Q: How does a binder grip a surface where greasy side chains lie right beside charged ones? The target, a DUF5675 family protein, poses that problem: aromatic rings on its strands adjoin a helical face bearing methionines, carboxylates and an arginine.

The target sequence is: MKLLMKREYGTHVTRGEISLYGKLLCKTLEPSVSSESIPCPEGLYRLECEYDENSGWHLYFEADDRRIKIRYNSVSAAKDCIVPVTCFKESMPLFTRLACRKLTDRLMDCMEEGEEVWLEIYSKSKPSTQIRWKLNPQNTLQAQEG

The starting antibody Fv is: VH: QVQLQESGPGLVKPSETLSLTCTVSGFTFKSLLIHWVRQAPGKGLEWLGVIHNSGSTKYNTPFTSRLTISVDTSKNQFSLKLSSVTAADTAVYYCARTYLNYLLHWGQGTLVTVSS VL: EIVLTQSPDFQSVTPKEKVTITCRASQSVDPSLHWYQQKPDQSPKLLIKHASTLLSGIPSRFSGSGSGTDFTLTINSLEAEDAATYYCQQGYTSSYTFGQGTKLEIK

Backbone model:
Amino acid sequence: MKLLMKREYGTHVTRGEISLYGKLLCKTLEPSVSSESIPCPEGLYRLECEYDENSGWHLYFEADDRRIKIRYNSVSAAKDCIVPVTCFKESMPLFTRLACRKLTDRLMDCMEEGEEVWLEIYSKSKPSTQIRWKLNPQNTLQAQEG
Amino acid sequence: QVQLQESGPGLVKPSETLSLTCTVSGFTFKSLLIHWVRQAPGKGLEWLGVIHNSGSTKYNTPFTSRLTISVDTSKNQFSLKLSSVTAADTAVYYCARTYLNYLLHWGQGTLVTVSS
Amino acid sequence: EIVLTQSPDFQSVTPKEKVTITCRASQSVDPSLHWYQQKPDQSPKLLIKHASTLLSGIPSRFSGSGSGTDFTLTINSLEAEDAATYYCQQGYTSSYTFGQGTKLEIK
């Protein structure tokens, strides 16, 4: 299966939406492109699942030398992290723990049945020209033109 | 596809140590969280503890002085030892694998009888 | 410790009737309340996760509801194969607890 994550790059945070077959599953938070820990490049990533004592069960993927976790976080955005969000109220992310549990549980069920789960990250608007991802020949080029 | 199988002696003498093994196979994720749950004859389910495959454990409070849960990661084998047993420790012992915070995969259980 | 109290402890039921089992927690466990079925000489089987999410392959006559401290398992039209003991379990903390169980028998 393939999840679609649509990003919208903002001044202070990067917001997004994860959908499956056109149906919204959750909203997301990522760091802004102006932060020291910019969001991972747009492209296609294979999701995996792991447990650790700090994050509990969570989804992750590898983006070059970075491990990106899809996990709960009590602050708005976190380094190398996609934070699932149920909704926003006055820019405050709400029910992030619940959004994370629902997404992780659903995708773990699919993975246990032997299904590969992919995440495609894209944006409708061209990202700011300030975004500088290091190009890797083995990764997808930035989908700004495609 | 995930399979858990308990094994161990069916009979243990009072004051001795009960020793069980849970063998896990068919799992998809590298992370394993294995719980031990027991059920005395005609009684309800009693949670004993949990172990992560790193060796981190948490025990149910009444058992902290007598219970040891351990793992051999090379064999994906999880062991339970309960010391100083009495007739009250007679039960069917289950190992189970958690997803998030619920127990999806259970072993068949093994009966341990404590009798002289 | 989070205590789960089920009601009733035992119920003898006529086939096709609606059955309701309750689970009350000593503190909020929302949404980490799960329901299991255990038939004689069998391992427990997960029926419902997160209060109301029915597992794949479980008959639609089973449903769950509730939030906070009060949760309900419902069997809308009891069948003979539903004779079993039912348990609630909380996973809100890393130290799990079970309710004492509710035994259903067929009249």
């Amino acid at each position: 299966m393939k999840l679609l994550m649509k990003r919208e790059y903002g001044t202070h945070v990067t917001r997004g939406e994860i959908s499956l077959y056109g149906k919204l599953l959750c909203k997301t938070l990522e760091p802004s492109v102006s932060s020291e820990s910019i969001p991972c490049p747009e492209g296609l990533y294979r999701l995996e699942c792991e447990y650790d004592e700090n994050s509990g069960w969570h989804l992750y993927f590898e983006a070059d030398d970075r491990r990106i976790k899809i996990r709960y976080n009590s602050v708005s955005a976190a380094k190398d992290c996609i934070v699932p969000v149920t909704c926003f109220k006055e820019s405050m992310p709400l029910f992030t723990r619940l959004a994370c549990r629902k997404l992780t549980d659903r995708l773990m069920d699919c993975m246990e049945e032997g299904e590969e789960v992919w995440l495609e990250i894209y944006s409708k608007s061209k990202p700011s020209t300030q975004i500088r991802w290091k190009l890797n020949p083995q990764n997808t080029l930035q989908a700004q033109e495609g | 596809q995930v399979q858990l199988q308990e094994s161990g002696p069916g009979l243990v003498k009072p004051s001795e140590t009960l020793s069980l093994t849970c063998t896990v196979s068919g799992f998809t994720f590298k992370s394993l969280l294995i719980h031990w749950v027991r059920q005395a004859p005609g009684k309800g389910l009693e949670w004993l503890g949990v172990i992560h495959n790193s060796g981190s454990t948490k025990y149910n409070t009444p058992f902290t002085s007598r219970l040891t849960i351990s793992v051999d990661t090379s064999k994906n084998q999880f062991s339970l030892k309960l010391s100083s047993v009495t007739a009250a420790d007679t039960a069917v012992y289950y190992c189970a694998r958690t997803y998030l915070n619920y127990l999806l995969h259970w072993g068949q259980g093994t009966l341990v009888t404590v009798s002289s | 410790e989070i205590v789960l109290t089920q009601s009733p402890d035992f119920q003898s039921v006529t086939p096709k009737e609606k059955v309701t089992i309750t689970c009350r927690a000593s503190q909020s466990v929302d949404p980490s309340l799960h329901w299991y079925q255990q038939k004689p000489d069998q391992s427990p089987k997960l029926l419902i996760k997160h209060a109301s999410t029915l597992l794949s392959g479980i008959p639609s006559r089973f449903s769950g509801s509730g939030s906070g401290t009060d949760f309900t398992l419902t069997i809308n039209s009891l069948e003979a194969e539903d004779a079993a003991t039912y348990y609630c379990q909380q996973g809100y903390t890393s130290s799990y607890t079970f309710g004492q169980g509710t035994k259903l028998e067929i009249k």

A: It has to cover the nonpolar patch without stranding those charges away from water. Here, heavy-chain loops meet target Tyr51, Trp57 and Met108, while both chains approach target Asp105. All structures and outcomes here are computed, not measured. Numbering is sequential along each chain and follows no antibody scheme.

Q: Heavy-chain Phe29 nestles among target Cys49, Trp57, Met108, Met111 and Glu112, heavy-chain Leu33 rests on target Tyr51 and Trp57, and light-chain Ser32 hydrogen-bonds to target Arg101. Is a variant with heavy-chain Phe29Ser and Leu33Asn plus light-chain Ser32Asp predicted to bind worse?

A: Yes, worse, with no reliable placement on the target. Lost hydrophobic contact is a plausible cause, though the changes cannot be separated.

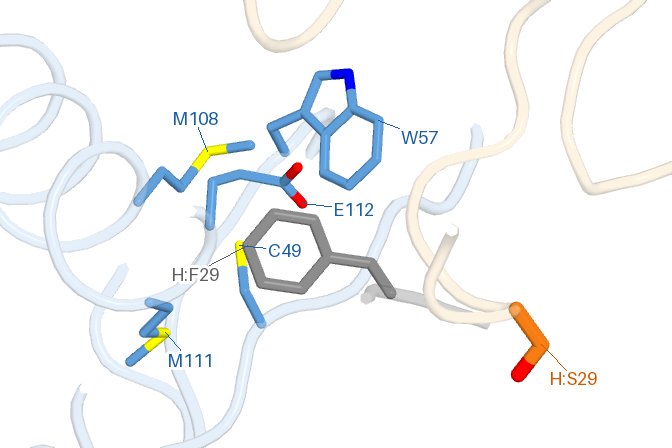
Heavy-chain Phe29Ser is overlaid on the parent pose, with the old side chain gray, the new one orange, and target residues including Trp57, Met108 and Met111 blue. Here and below, any dashes link polar atoms that lie close in one sampled model; the text counts only contacts that most of the models share.

Q: Light-chain Ser32Ile alone removes the hydroxyl that bonds to target Arg101. What's its predicted effect on binding?

A: Neutral. Isoleucine only grazes that arginine, suggesting the hydrogen bond contributes little. The parent sequence, meaning the best so far, stays unchanged.

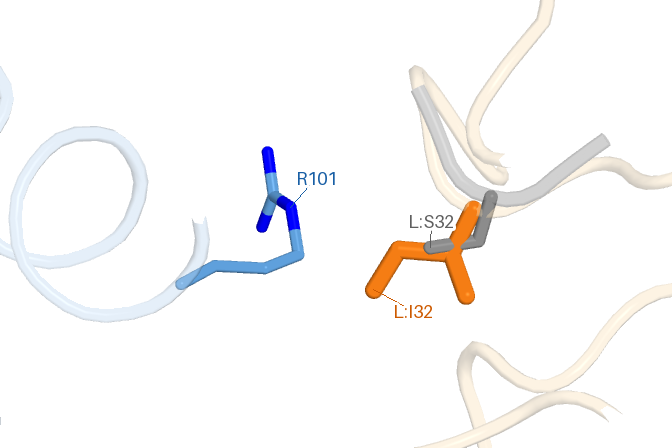
Light-chain Ser32Ile is shown beside target Arg101.

Q: Heavy-chain Ser31 lies against target Glu50, Tyr51 and Trp57 and hydrogen-bonds to that tyrosine's backbone. Should Ser31Arg be considered a gain-of-binding variant?

A: No, it is predicted to lose binding heavily, and its pose is uncertain. Arginine is probably too large for a position so close to the strand.

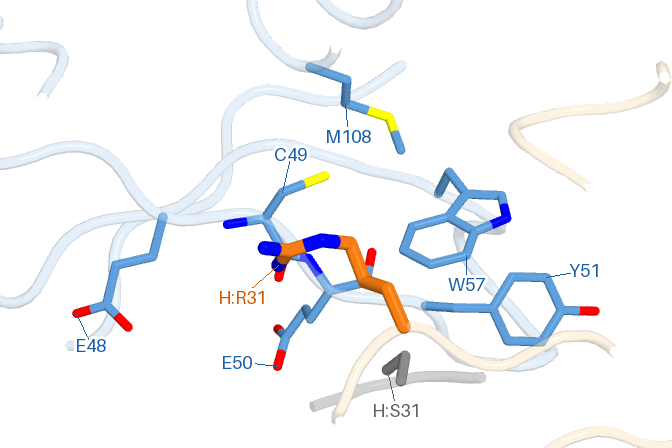
Heavy-chain Ser31Arg is overlaid on the parent pose near target Glu50, Tyr51 and Trp57.

Q: Heavy-chain Thr28 skims target Met111 and Glu112, Phe29 sits between the target's strands and helix, and Thr98 brushes target Trp57. Suppose heavy-chain Thr28Arg, Phe29Trp and Thr98Phe are introduced. What happens to binding?

A: It is expected to weaken. No dependable pose emerges. The bulkier side chains may crowd the interface, but none can be blamed individually.

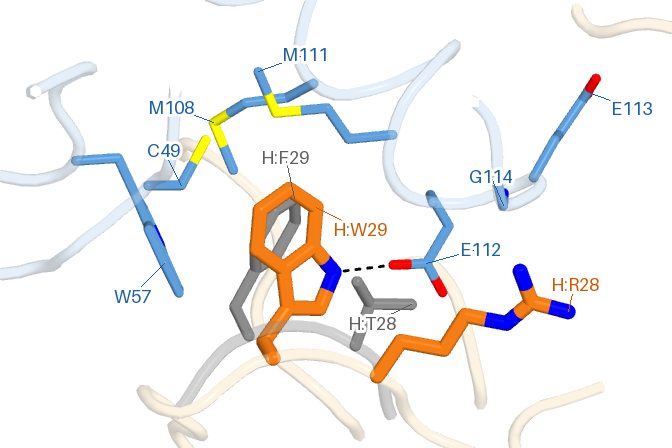
Heavy-chain Phe29Trp and Thr28Arg appear with target Trp57, Met108, Met111 and Glu112.

Q: Heavy-chain Leu33 contacts target Tyr51 and Trp57. Heavy-chain Tyr102 hydrogen-bonds to target Asp105, which light-chain His50 also touches. Is a variant with heavy-chain Leu33His and Tyr102Thr plus light-chain His50Glu going to bind worse?

A: Yes, far worse in the prediction, with no clear docking position. Added polarity by the target's rings, a lost tyrosine and a carboxylate facing its aspartate could each contribute.

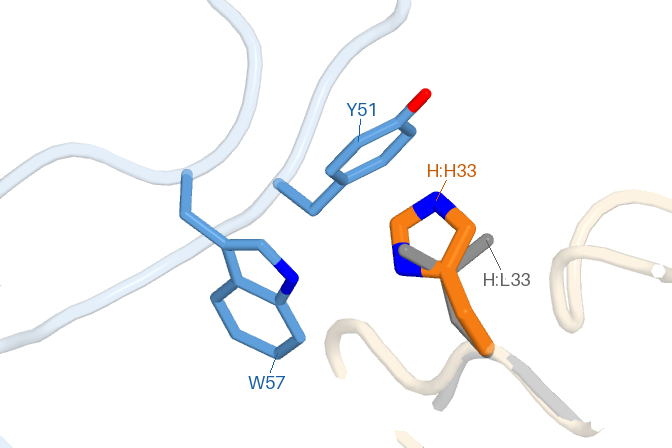
Heavy-chain Leu33His is overlaid on the parent pose beside target Tyr51 and Trp57.

Q: Light-chain His50Lys replaces the ring lying against target Asp105. What's the predicted effect?

A: Negative. Lysine might seem a natural partner for aspartate, but there is no trustworthy pose, so contacts cannot explain the result.

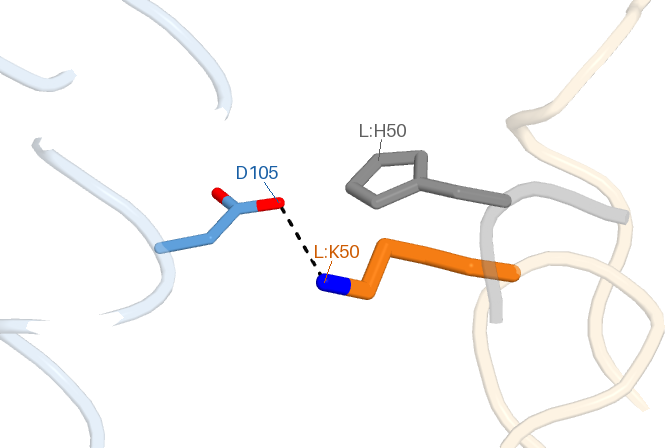
Light-chain His50Lys is shown with target Asp105.

Q: Heavy-chain Tyr99, in CDR-H3, leans on target Met108 and hydrogen-bonds to target Glu112. Should Tyr99Arg be considered a gain-of-binding variant?

A: Yes, it gains predicted binding and becomes the parent sequence. Arginine still touches target Met108 and forms salt bridges with Asp109 and Glu112. Heavy-chain Thr28 settles against target Glu112, while heavy-chain Leu100 leaves target Thr104. A more polar side chain probably suits this acidic stretch better than tyrosine's large ring.

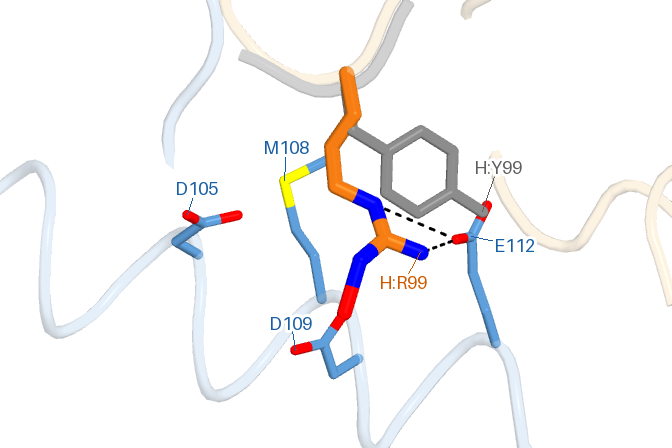
Heavy-chain Tyr99Arg faces target Asp105, Met108, Asp109 and Glu112.

Q: Suppose heavy-chain Thr98Gln is introduced, where threonine hardly reaches target Trp57. What happens to binding?

A: It is predicted to improve greatly, and the change is kept. Glutamine is just as marginal against that tryptophan, so its own contacts don't explain the gain. Neighbouring heavy-chain Arg99, however, adds a salt bridge to target Asp105 and a hydrogen bond to its backbone, suggesting a better-positioned loop.

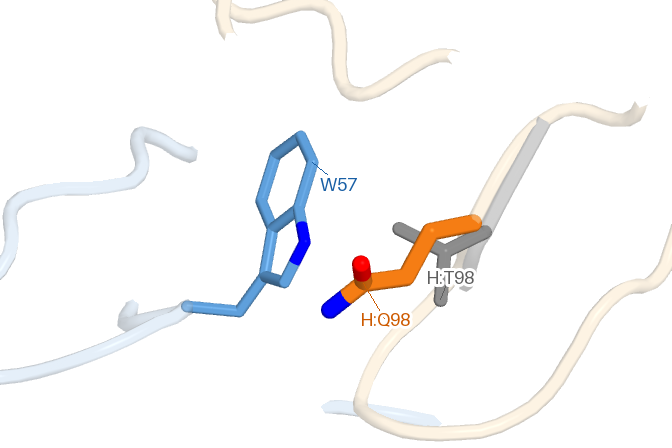
Heavy-chain Thr98Gln is shown near target Trp57.

Q: Heavy-chain Arg99 now pairs with target Asp105, Asp109 and Glu112 and touches Met108. Is the Arg99Ser variant predicted to bind worse?

A: No, about equally, and arginine stays. Serine hydrogen-bonds to target Glu112, as does heavy-chain Thr28, and the loop backbone bonds to target Trp57. These may offset the lost salt bridges and heavy-chain Tyr102's lost bond to target Asp105.

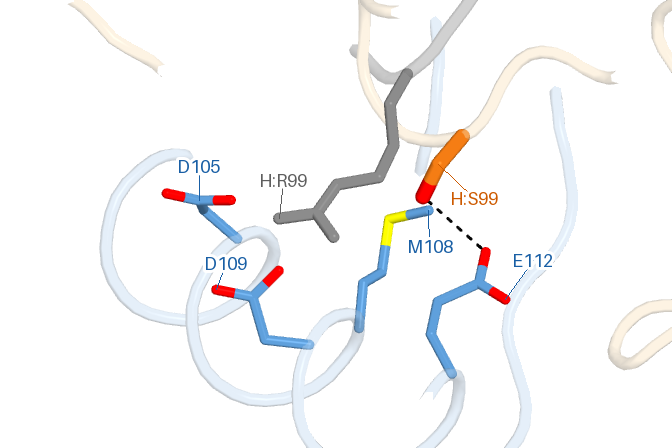
Heavy-chain Arg99Ser appears with target Asp105, Met108, Asp109 and Glu112.

Q: Heavy-chain Ser31His replaces the serine bonded to the backbone of target Tyr51. What's the predicted effect?

A: Negative. Histidine still lies against target Glu50, Tyr51 and Trp57, but the backbone bond disappears, and heavy-chain Leu100 loses target Trp57. New light-chain contacts apparently don't compensate. A small hydroxyl seems to fit best here.

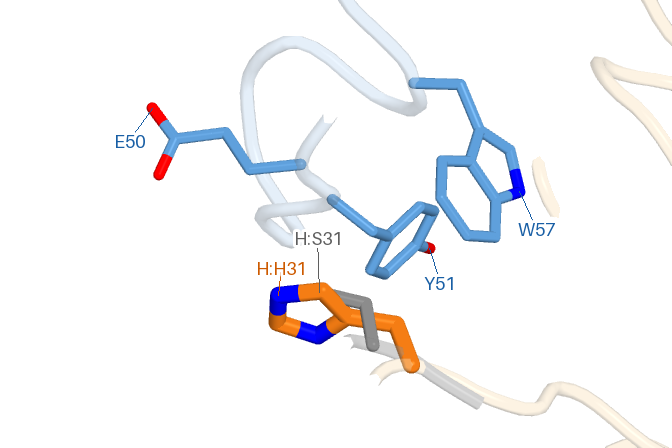
Heavy-chain Ser31His is shown with target Glu50, Tyr51 and Trp57.

Q: Heavy-chain Arg99His replaces the arginine spanning the target's helical carboxylates. Should it count as a gain-of-binding variant?

A: No, predicted binding is neutral, so the parent sequence stands. Histidine touches target Met108 and Glu112 and hydrogen-bonds to Asp109. Heavy-chain Thr28 and Ser54 gain bonds to target Glu112 and Glu53 respectively, while some other contacts lapse. Hydrogen bonds again appear able to replace the salt bridges.

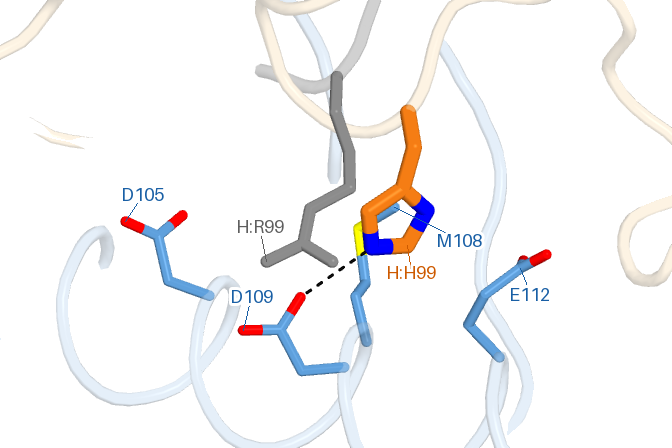
Heavy-chain Arg99His faces target Asp105, Met108, Asp109 and Glu112.

Q: On the heavy chain, Phe29 covers the target's nonpolar patch, Ser31 bonds to its strand, and Arg99 meets its carboxylates. Suppose Phe29Leu, Ser31Asn and Arg99Gln are introduced together. What happens?

A: Binding is expected to weaken sharply, and the pose is unresolved. Reduced packing and a disturbed backbone bond are possible causes, though no change is isolated.

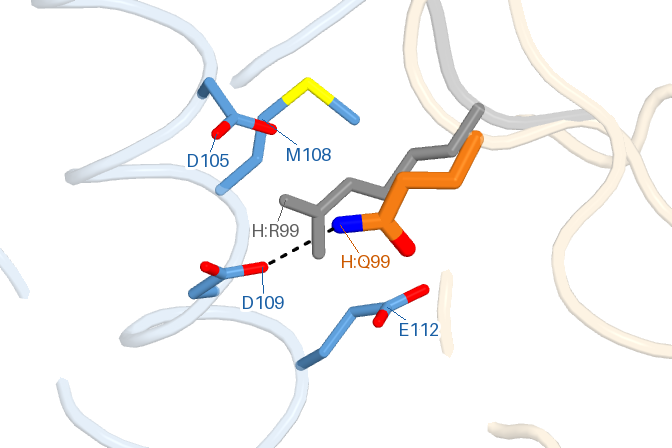
Heavy-chain Arg99Gln appears with target Asp105, Met108, Asp109 and Glu112.

Q: Heavy-chain Arg99Phe puts a phenyl ring where arginine meets target Met108 and the surrounding acids. Is this variant going to bind worse?

A: Yes, worse, as modelled. The ring contacts target Trp57, Met108 and Glu112 but makes no polar bonds, and heavy-chain Phe29 loses target Met108. Packing alone probably cannot pay for covering carboxylates.

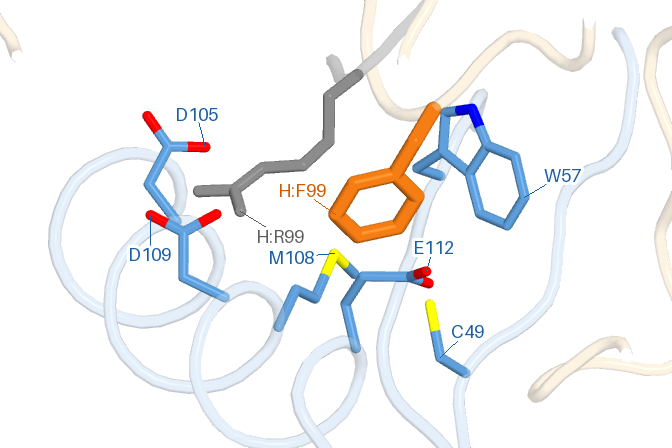
Heavy-chain Arg99Phe is shown among target Trp57, Asp105, Met108, Asp109 and Glu112.

Q: Heavy-chain Leu33 and His52 both touch target Tyr51, and heavy-chain Tyr102 bonds to target Asp105. What's the predicted effect of Leu33Phe, His52Ser and Tyr102Phe together?

A: Strongly negative. Heavy-chain Phe33 keeps target Tyr51 and Trp57, but the new serine makes no lasting contact, and heavy-chain Phe102 scarcely reaches target Asp105. Heavy-chain Arg99 also loses its bond to that aspartate's backbone. The changes may jointly loosen both sides of the site.

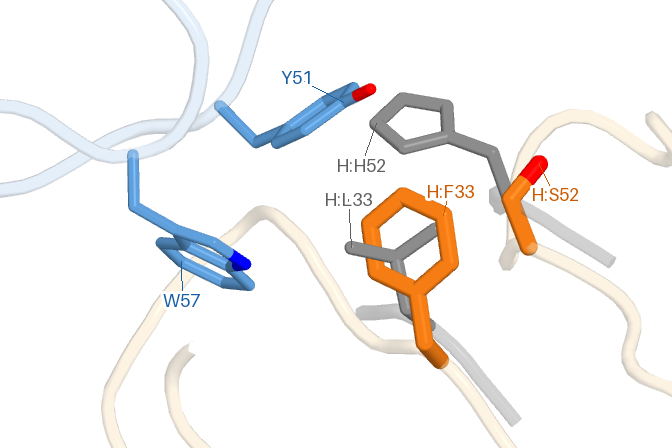
Heavy-chain Leu33Phe and His52Ser appear beside target Tyr51 and Trp57.

Q: Heavy-chain His52 touches target Tyr51, light-chain Pro31 rests on target Arg101, and light-chain Ser32 now has no stable partner. Should heavy-chain His52Gln with light-chain Pro31Asp and Ser32Ile be considered a gain-of-binding variant?

A: Yes, it gains predicted binding and becomes the parent sequence. Glutamine preserves the contact with target Tyr51, aspartate forms a salt bridge with target Arg101, and isoleucine only brushes that arginine. The charge pair is a plausible contributor, but the gain belongs to the set.

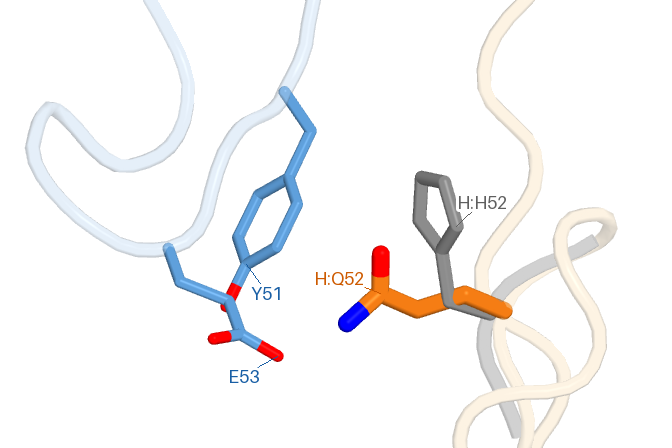
Heavy-chain His52Gln is shown with target Tyr51 and Glu53.

Q: Which variant ranks highest overall?

A: The one combining heavy-chain His52Gln, Thr98Gln and Tyr99Arg with light-chain Pro31Asp and Ser32Ile. It is predicted to bind far better than the start, with a confidently modelled interface.

Its sequence is: VH: QVQLQESGPGLVKPSETLSLTCTVSGFTFKSLLIHWVRQAPGKGLEWLGVIQNSGSTKYNTPFTSRLTISVDTSKNQFSLKLSSVTAADTAVYYCARQRLNYLLHWGQGTLVTVSS VL: EIVLTQSPDFQSVTPKEKVTITCRASQSVDDILHWYQQKPDQSPKLLIKHASTLLSGIPSRFSGSGSGTDFTLTINSLEAEDAATYYCQQGYTSSYTFGQGTKLEIK

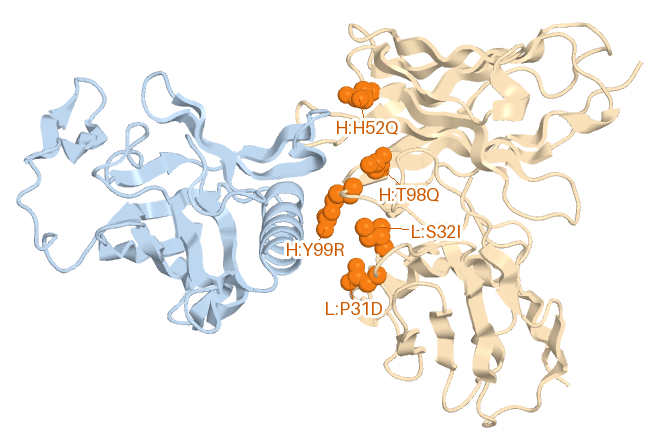
The whole final complex shows the target in pale blue, the binder in pale orange, and side chains differing from the start as orange spheres.

Q: What does this target want from a binder?

A: The predictions favor a hydrophobic centre of heavy-chain Phe29, Leu33 and Leu100 around target Trp57, with small heavy-chain Ser31 bonding to the backbone of target Tyr51. Along the acidic helix, they favor glutamine at heavy-chain 98 and a polar residue at 99, where arginine, serine and histidine fare similarly. Heavy-chain Arg97 and Tyr102 and light-chain Lys49 supply further partners for the acids, and light-chain Asp31 complements target Arg101.

They disfavor bulk at heavy-chain 31, phenylalanine at heavy-chain 99 and lysine at light-chain 50. Replacing heavy-chain Phe29, Leu33 or Tyr102 also looks risky, although that evidence comes only from combined changes.